Scientist: What is the target, and where does the binder sit on it?

Colleague: It is an aminotransferase class I/II-fold pyridoxal phosphate-dependent enzyme from Staphylococcus aureus, and the sequence below may be only one domain of it. The site is mostly helical: Lys32, Glu36, Glu39, Leu40, Ser43, Lys44, Asn46, Asp47, Tyr48, Ile101, Asp102, Asn106 and Lys109 lie in helices, with Glu49, Gly98 and Asn99 in loops. Acidic side chains are prominent. All the structures and binding outcomes we discuss are computed; none of these binders has been made or tested.

Scientist: Here are the sequences. The binder is an antibody Fv, and I number each chain sequentially from its first residue.
Target: MPPIHGKNIATRILNDESLLRTWREELDDMKKSLNEKRELLFSKMNDYEIPKDIIGFYNQKGMFVVLNITREQIKKLRTKYSIYILDNGRVSISTITGNNIDYICNGIKNVLKNR
Starting binder, VH then VL: VH: DVQLQESGPSLVKPSQTLSLTCSVTGDSVTSYRYSWIRKFPGNRLEYMGYVSSKGETYYNPSLKSRISITRDTSKNQYYLDLNSVTTEDTATYYCANLVKNYWGQGTLVTVSA VL: DIVLTQSPATLSVTPGNSVSLSCRASQSVRLLLHWYQQKSHESPRLLIKYASTRLSGIPSRFRGRGRGTRFRLSINSVETEDFGMYFCQQVRQRPRTFGGGTKLEIK

Predicted structure:
Amino acid sequence: MPPIHGKNIATRILNDESLLRTWREELDDMKKSLNEKRELLFSKMNDYEIPKDIIGFYNQKGMFVVLNITREQIKKLRTKYSIYILDNGRVSISTITGNNIDYICNGIKNVLKNR
Amino acid sequence: DVQLQESGPSLVKPSQTLSLTCSVTGDSVTSYRYSWIRKFPGNRLEYMGYVSSKGETYYNPSLKSRISITRDTSKNQYYLDLNSVTTEDTATYYCANLVKNYWGQGTLVTVSA
Amino acid sequence: DIVLTQSPATLSVTPGNSVSLSCRASQSVRLLLHWYQQKSHESPRLLIKYASTRLSGIPSRFRGRGRGTRFRLSINSVETEDFGMYFCQQVRQRPRTFGGGTKLEIK
Repeated sequence: MPPIHGKNIATRILNDESLLRTWREELDDMKKSLNEKRELLFSKMNDYEIPKDIIGFYNQKGMFVVLNITREQIKKLRTKYSIYILDNGRVSISTITGNNIDYICNGIKNVLKNR
Repeated sequence: DVQLQESGPSLVKPSQTLSLTCSVTGDSVTSYRYSWIRKFPGNRLEYMGYVSSKGETYYNPSLKSRISITRDTSKNQYYLDLNSVTTEDTATYYCANLVKNYWGQGTLVTVSA
Repeated sequence: DIVLTQSPATLSVTPGNSVSLSCRASQSVRLLLHWYQQKSHESPRLLIKYASTRLSGIPSRFRGRGRGTRFRLSINSVETEDFGMYFCQQVRQRPRTFGGGTKLEIK
């Protein structure tokens, strides 16, 4: 039995454990960032007094929130405000920043006012 | 242009009610929440409370039993009433819309006998 | 209430030099922290929202950074117009609270 086998196995285990630790740290950082962006969105929506029922659904695993707005309102967001969300109302949390959040919330408030 | 202007007495006696008016021009007082903030001698700032677009109020718990914020949408004004003042209520009072970053110039109210 | 501790209380600087102001929160406020400037006899002026986002018209020499409980406002190459009070404000929890301020004054 060659003694090199033991060293190679130990090296692989150490490398795997180091990779696992790095991966877990990066995942935790991503979860933190998504949570902070979600709180930014909800805080700013509250500032604009957008009704809470406009937030239709999200989950802890999802990287998006679904807005309870009509397809016509989504179309207005796209055409009038250049705010691009999916026809089912999905907004990716990762795209929200301090730079765009006021613009996004103002657009949402305006299409809710319509008439 | 949006403009906020505080008005009211600059001197109030202890135990009386401090009453201030904020006149809003260029925006509706019902468009967003409007707030009162005060700055004490020594530069400490305190968030006092707000009236929402729907007329609902929030008051800082430190002031809850003494503070009232109201509005008159026909005059486009909102108001601060602070009851039972003491000399510790001497401050510069600001009306503000912190969502849109509109501030009044501030008005100094002195509470003394 | 979330307590914000600003340091130093006073910072003396010669124009042209750079400074950094500190704001520490008693608990995490995530990114929900704003920076205000207030000059004598003026209303507070919002400089930075959400820790790092400059408002339109704010010079690029102002830079905010931080998250959670530790935040800094940097001013590169201070100009004479920058002297005054600087306040941080957290907006994560009610009541919204302000730091005690840092006075930036000419050396």
The first trial is in the second CDR of VH. Would threonine in place of Ser53 be considered an affinity-maturing change?

Colleague: Yes, it is predicted to mature affinity, and it becomes the current lead. The starting design has no reliable modelled pose, so what Ser53 does is unclear. Thr53 hydrogen-bonds to the target's Glu49 through both its backbone and its side chain, and packs against it. Threonine keeps serine's hydroxyl and adds a methyl group, which probably helps it fill the space there.

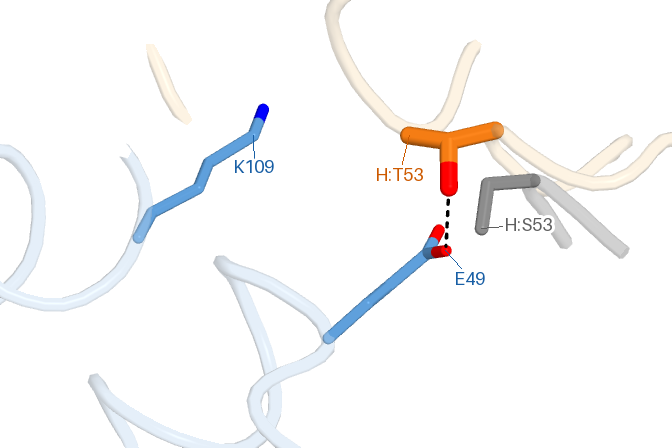
Close-up of threonine in place of Ser53 in VH, near the target's Glu49 and Lys109, with the old side chain gray, the new one orange and target residues blue. These views use one predicted model apiece and draw its polar contacts as dashes; some don't hold up in repeat predictions, and the text doesn't count them.

Scientist: Next is Tyr34, in the first CDR of VH. If we swap in glutamine in place of Tyr34, does the binder hold onto the target any differently?

Colleague: Not really; the prediction is about the same, so the current lead stays. Neither tyrosine nor glutamine makes a steady contact with the target here. That probably explains why trading an aromatic ring for a polar amide matters so little.

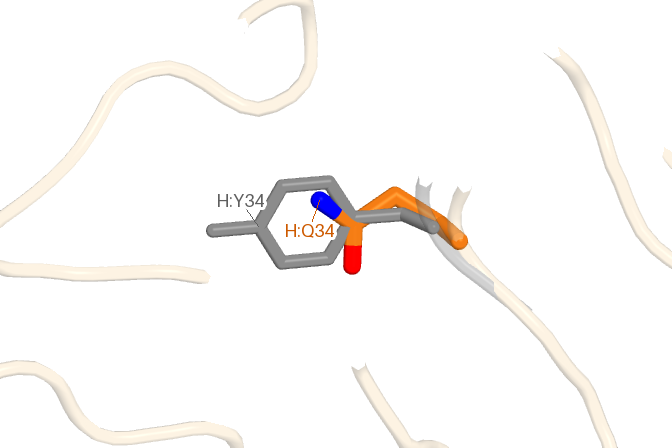
Close-up of glutamine in place of Tyr34 in VH, with no target residue near enough to be drawn.

Scientist: Now the first CDR of VL. What would you expect asparagine in place of Leu32 to do to the strength of binding, if anything?

Colleague: Probably weaken it, according to the prediction, so the current lead is unchanged. Leu32 packs against the target's Ser43. Asn32 only grazes Leu40 and Ser43. A polar amide is likely a poorer partner than leucine for a surface that includes Leu40.

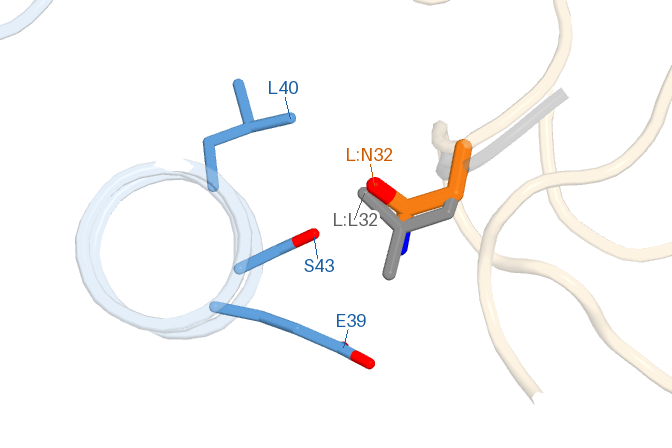
Close-up of asparagine in place of Leu32 in VL, with the target's Glu39, Leu40 and Ser43.

Scientist: Same position, different chemistry. Does glutamate in place of Leu32 give this binder better affinity for the target than the current lead has?

Colleague: No, poorer affinity is predicted, and the lead stands. Glu32 exchanges leucine's packing on Ser43 for a hydrogen bond to that same serine. The new bond evidently doesn't compensate in the prediction, perhaps because a negative charge is unwelcome on such an acidic surface.

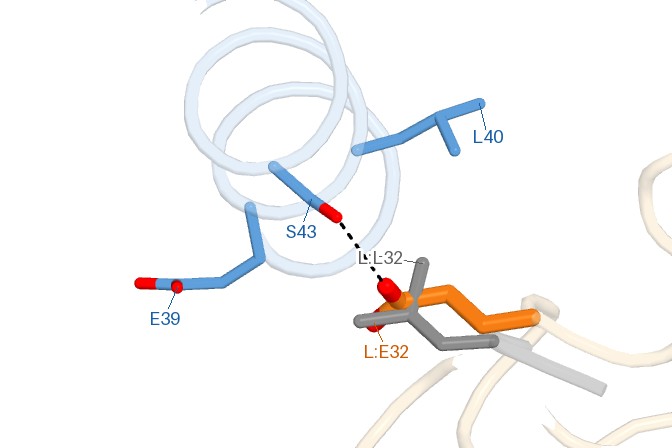
Close-up of glutamate in place of Leu32 in VL, with the target's Glu39, Leu40 and Ser43.

Scientist: Back to the first CDR of VH. True or false: glycine in place of Ser31 strengthens binding to the target.

Colleague: False; predicted binding is essentially unchanged, and the lead carries on as it is. Ser31 reaches the target's Lys109 with a backbone hydrogen bond, and Gly31 makes the same one. Since the contact doesn't use the side chain, losing that side chain probably costs little.

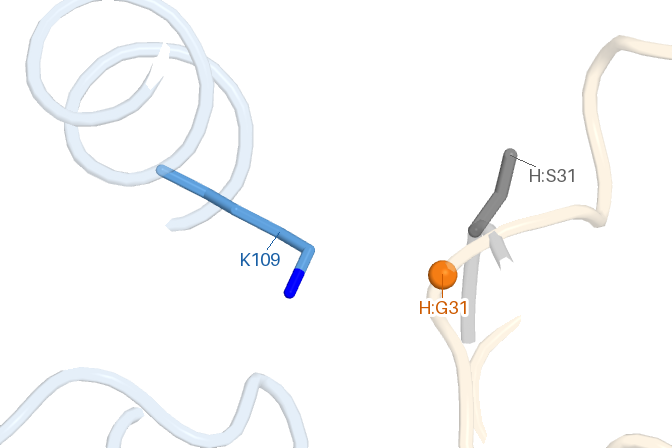
Close-up of glycine in place of Ser31 in VH, with the target's Lys109.

Scientist: This trial makes two changes in VH: phenylalanine in place of Tyr32, in the first CDR, and lysine in place of Thr53, in the second. Which better describes the variant: a stronger binder than the current lead, or a weaker one?

Colleague: A much weaker one, by prediction, so neither change is kept. In the lead, Tyr32 packs on the target's Tyr48, while Thr53 has its hydrogen bonds and packing with Glu49. The variant has no dependable pose, so its contacts can't be read. Lysine's charge ought to suit Glu49, so charge alone doesn't explain the drop, and the trial can't say which change is responsible.

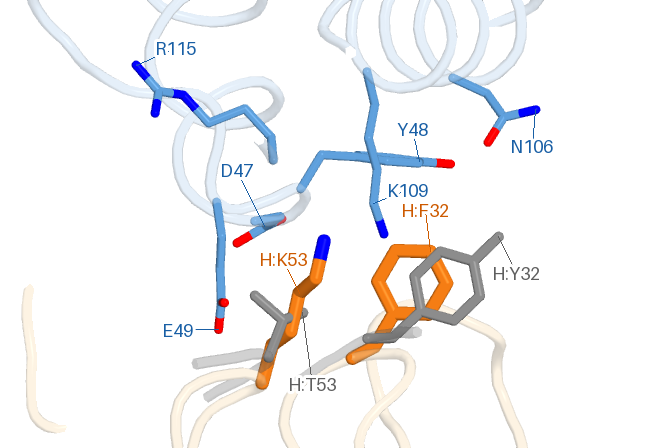
Close-up of phenylalanine in place of Tyr32 and lysine in place of Thr53 in VH, with the target's Asp47, Tyr48, Glu49, Asn106, Lys109 and Arg115.

Scientist: On to the third CDR of VL. Would lysine in place of Arg96 be considered an affinity-maturing change?

Colleague: No, predicted affinity stays flat, and the lead keeps its arginine. Arg96 forms a salt bridge with the target's Asp47, and Lys96 forms one too. What seems to matter is the positive charge, which both side chains carry.

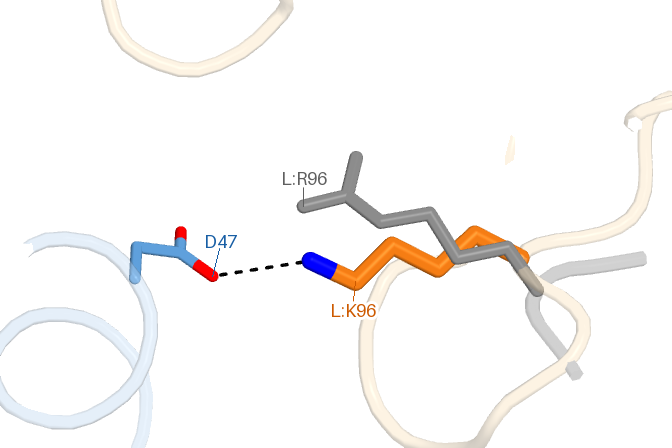
Close-up of lysine in place of Arg96 in VL, with the target's Asp47.

Scientist: Another pair in VH: histidine in place of Arg33, in the first CDR, and tryptophan in place of Ser52, in the second. If we swap in both, does the binder hold onto the target any differently?

Colleague: Yes, it is predicted to lose much of its hold, and the lead stays put. Arg33 is busy: its side chain hydrogen-bonds to the backbone of the target's Asn46, forms salt bridges with Asp47 and Glu49, and packs on Glu49. Ser52 makes only slight contact with Glu49. The variant gives no trustworthy pose. Losing arginine's full charge is a plausible cause, but the bulky tryptophan could be to blame as well.

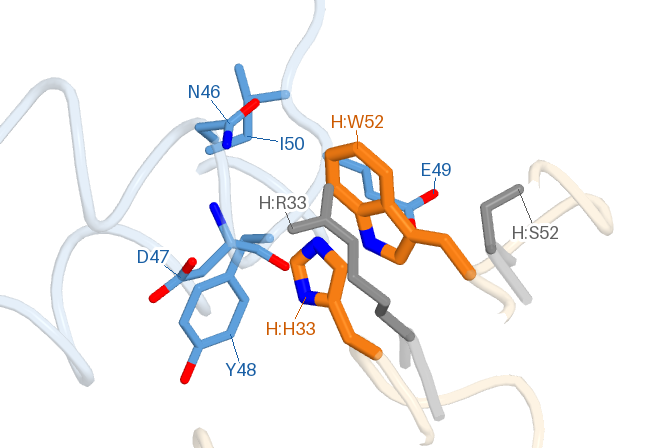
Close-up of histidine in place of Arg33 and tryptophan in place of Ser52 in VH, laid onto the earlier design's pose, with the target's Asn46, Asp47, Tyr48, Glu49 and Ile50.

Scientist: Now the first CDR of VL again. What would you expect glycine in place of Arg30 to do to the strength of binding, if anything?

Colleague: Probably strengthen it; the prediction improves, and Gly30 joins the current lead. The contacts don't explain why. Arg30 packs on the target's Glu39, without a salt bridge, whereas Gly30 hardly makes contact with it.

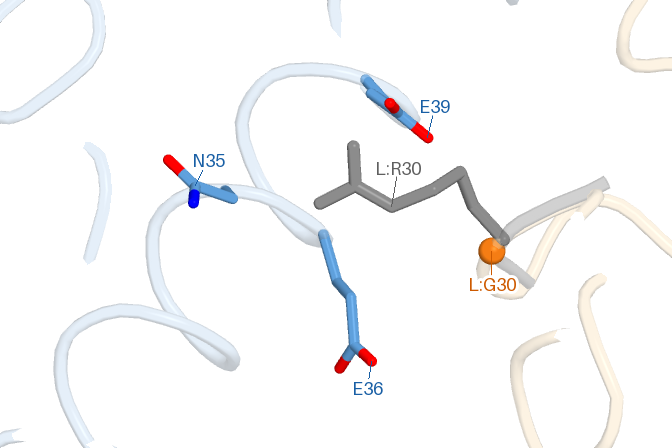
Close-up of glycine in place of Arg30 in VL, with the target's Asn35, Glu36 and Glu39.

Scientist: With that lead, back to its neighbor. Does arginine in place of Leu32 in VL give better affinity than the current lead has?

Colleague: No, much poorer affinity is predicted, so leucine stays. Leu32 now packs on both Leu40 and Ser43 of the target. The arginine variant has no clear pose to inspect. A long, charged side chain is probably a bad match for the spot where leucine packs, even with acids nearby.

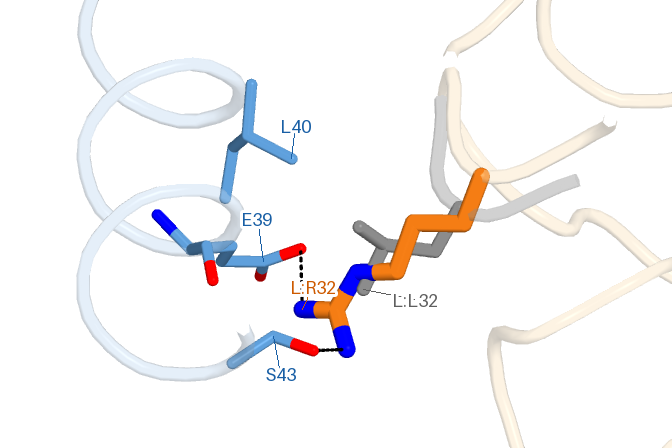
Close-up of arginine in place of Leu32 in VL, with the target's Glu39, Leu40 and Ser43.

Scientist: In the third CDR of VL, true or false: isoleucine in place of Val91 strengthens binding to the target.

Colleague: True, predicted binding improves, and Ile91 is carried forward. Its own contact hardly differs: valine and isoleucine both just brush the target's Ser43. The gains appear elsewhere. VH Tyr32 now hydrogen-bonds to Asn106 and packs on Lys109, and VL Leu32 packs on Glu39 too. The slightly larger side chain may help settle the binder into that arrangement.

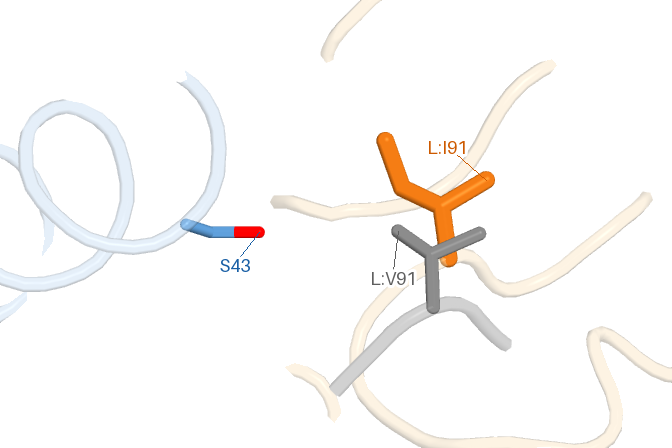
Close-up of isoleucine in place of Val91 in VL, with the target's Ser43.

Scientist: Two changes in that same CDR: glycine in place of Arg92 and methionine in place of Arg96. Is the variant a stronger binder than the current lead, or a weaker one?

Colleague: A far weaker one, by prediction, and the lead is untouched. Arg92 packs on and salt-bridges the target's Glu39, and Arg96 salt-bridges Asp47. Gly92 and Met96 make no steady contact. VH Arg33 picks up contacts with Asn46, but the contacts that arrived with Ile91 vanish. Removing two positive charges facing acids is the likely reason, though their shares can't be separated.

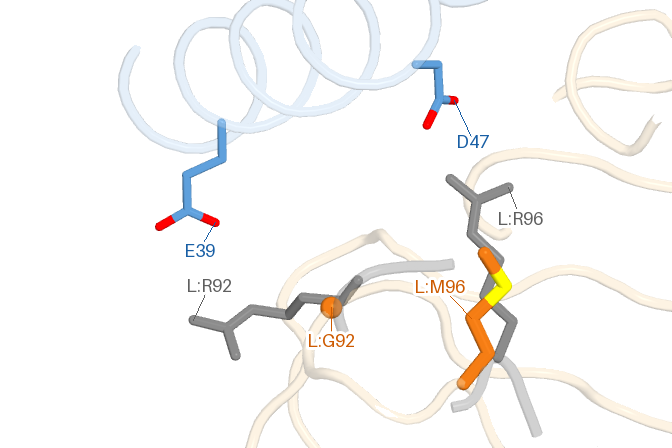
Close-up of glycine in place of Arg92 and methionine in place of Arg96 in VL, with the target's Glu39 and Asp47.

Scientist: Both arginines again: would lysine in place of Arg92 together with lysine in place of Arg96 be considered affinity-maturing?

Colleague: Yes, the pair is predicted to mature affinity, and both lysines enter the current lead. Lys92 keeps the salt bridge with the target's Glu39 but not the packing; Lys96 keeps its salt bridge with Asp47. Retained charge fits a binder that holds on, but doesn't explain the improvement. Lysine at 96 alone is predicted neutral in an earlier lead, which hints at position 92 without proving it.

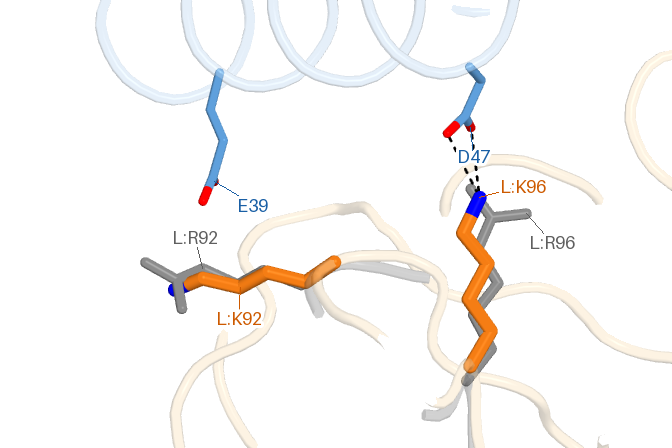
Close-up of lysine in place of Arg92 and lysine in place of Arg96 in VL, with the target's Glu39 and Asp47.

Scientist: Over to the first CDR of VH. If we swap in isoleucine in place of Val29, does the binder hold on any differently?

Colleague: Not really; the prediction is about the same, so valine remains in the lead. Neither residue steadily touches the target, and the two are similar, greasy side chains, so a small effect is unsurprising.

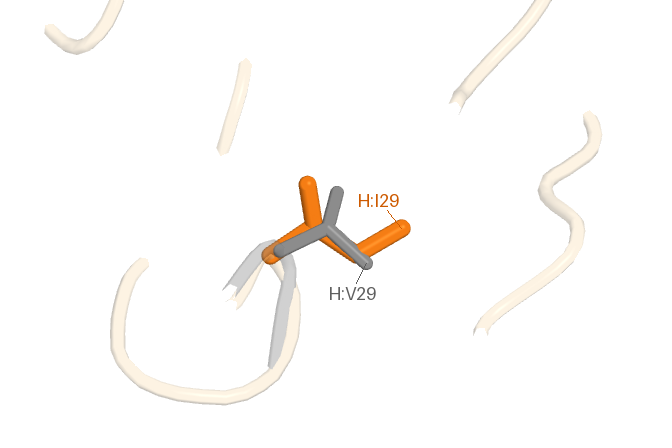
Close-up of isoleucine in place of Val29 in VH, with no target residue near enough to be drawn.

Scientist: And in the first CDR of VL, what would you expect phenylalanine in place of Leu31 to do to the strength of binding?

Colleague: Probably weaken it, so the lead keeps Leu31. Leucine and phenylalanine both pack on the target's Glu36, so the listed contacts don't account for the predicted loss. The bulkier aromatic ring may simply fit less well.

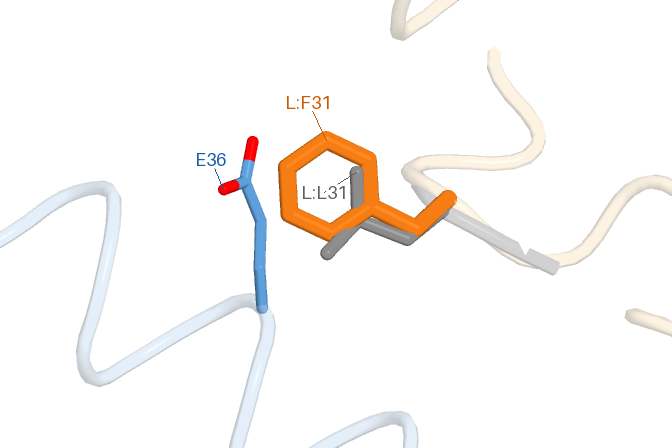
Close-up of phenylalanine in place of Leu31 in VL, with the target's Glu36.

Scientist: Next door, does tyrosine in place of Leu32 give better affinity than the current lead has?

Colleague: No, much poorer affinity is predicted, and leucine stays. Leu32 packs on the target's Glu39, Leu40 and Ser43. The tyrosine variant has no pose firm enough to compare. Tyrosine is larger and carries a hydroxyl, so it may not fit where leucine does.

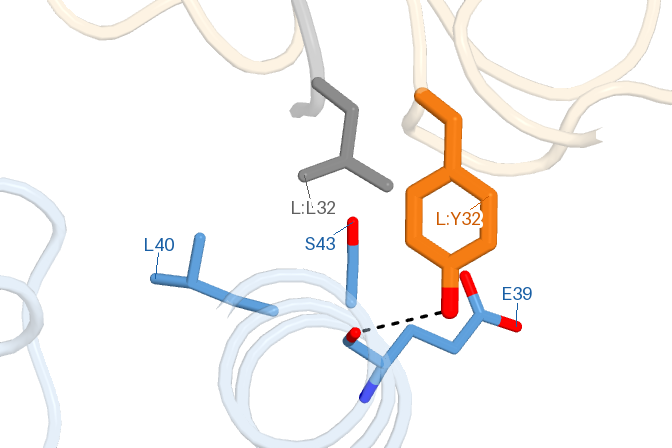
Close-up of tyrosine in place of Leu32 in VL, with the target's Glu39, Leu40 and Ser43.

Scientist: Which design is the overall best, then?

Colleague: The one carrying Thr53 in VH and Gly30, Ile91, Lys92 and Lys96 in VL. It is predicted to bind far better than the start, with a confident modelled interface.
Best design, VH then VL: VH: DVQLQESGPSLVKPSQTLSLTCSVTGDSVTSYRYSWIRKFPGNRLEYMGYVSTKGETYYNPSLKSRISITRDTSKNQYYLDLNSVTTEDTATYYCANLVKNYWGQGTLVTVSA VL: DIVLTQSPATLSVTPGNSVSLSCRASQSVGLLLHWYQQKSHESPRLLIKYASTRLSGIPSRFRGRGRGTRFRLSINSVETEDFGMYFCQQIKQRPKTFGGGTKLEIK

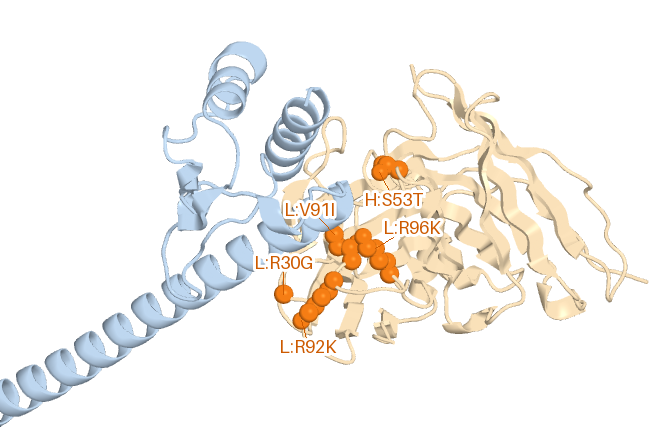
The whole final complex, with the target pale blue, the binder pale orange, and the side chains that differ from the start shown as orange spheres.

Scientist: So what does this target want from a binder?

Colleague: The predictions favor positive charge facing its acids. In VL, Lys92 pairs with Glu39 and Lys96 with Asp47; in VH, Arg33 pairs with Asp47 and Glu49. Replacing both VL charges with uncharged residues is predicted to be very costly, and changing Arg33 looks risky, though it is tried only alongside Trp52.

They also favor a compact, greasy leucine at VL 32: asparagine, glutamate, arginine and tyrosine all look worse. Leucine is preferred to phenylalanine at VL 31, isoleucine to valine at 91, and glycine to arginine at 30, so extra reach toward an acid isn't always useful.

In VH, a small side chain with a hydroxyl suits position 53 beside Glu49, with threonine ahead of serine. Tyr32 is worth keeping for its contacts with Tyr48, Asn106 and Lys109, although phenylalanine there is tried only together with Lys53. VH positions 29, 31 and 34 tolerate the changes tried, so they offer little leverage. VL Tyr50 also makes many contacts, including a hydrogen bond to Asp102, but no trial tests it.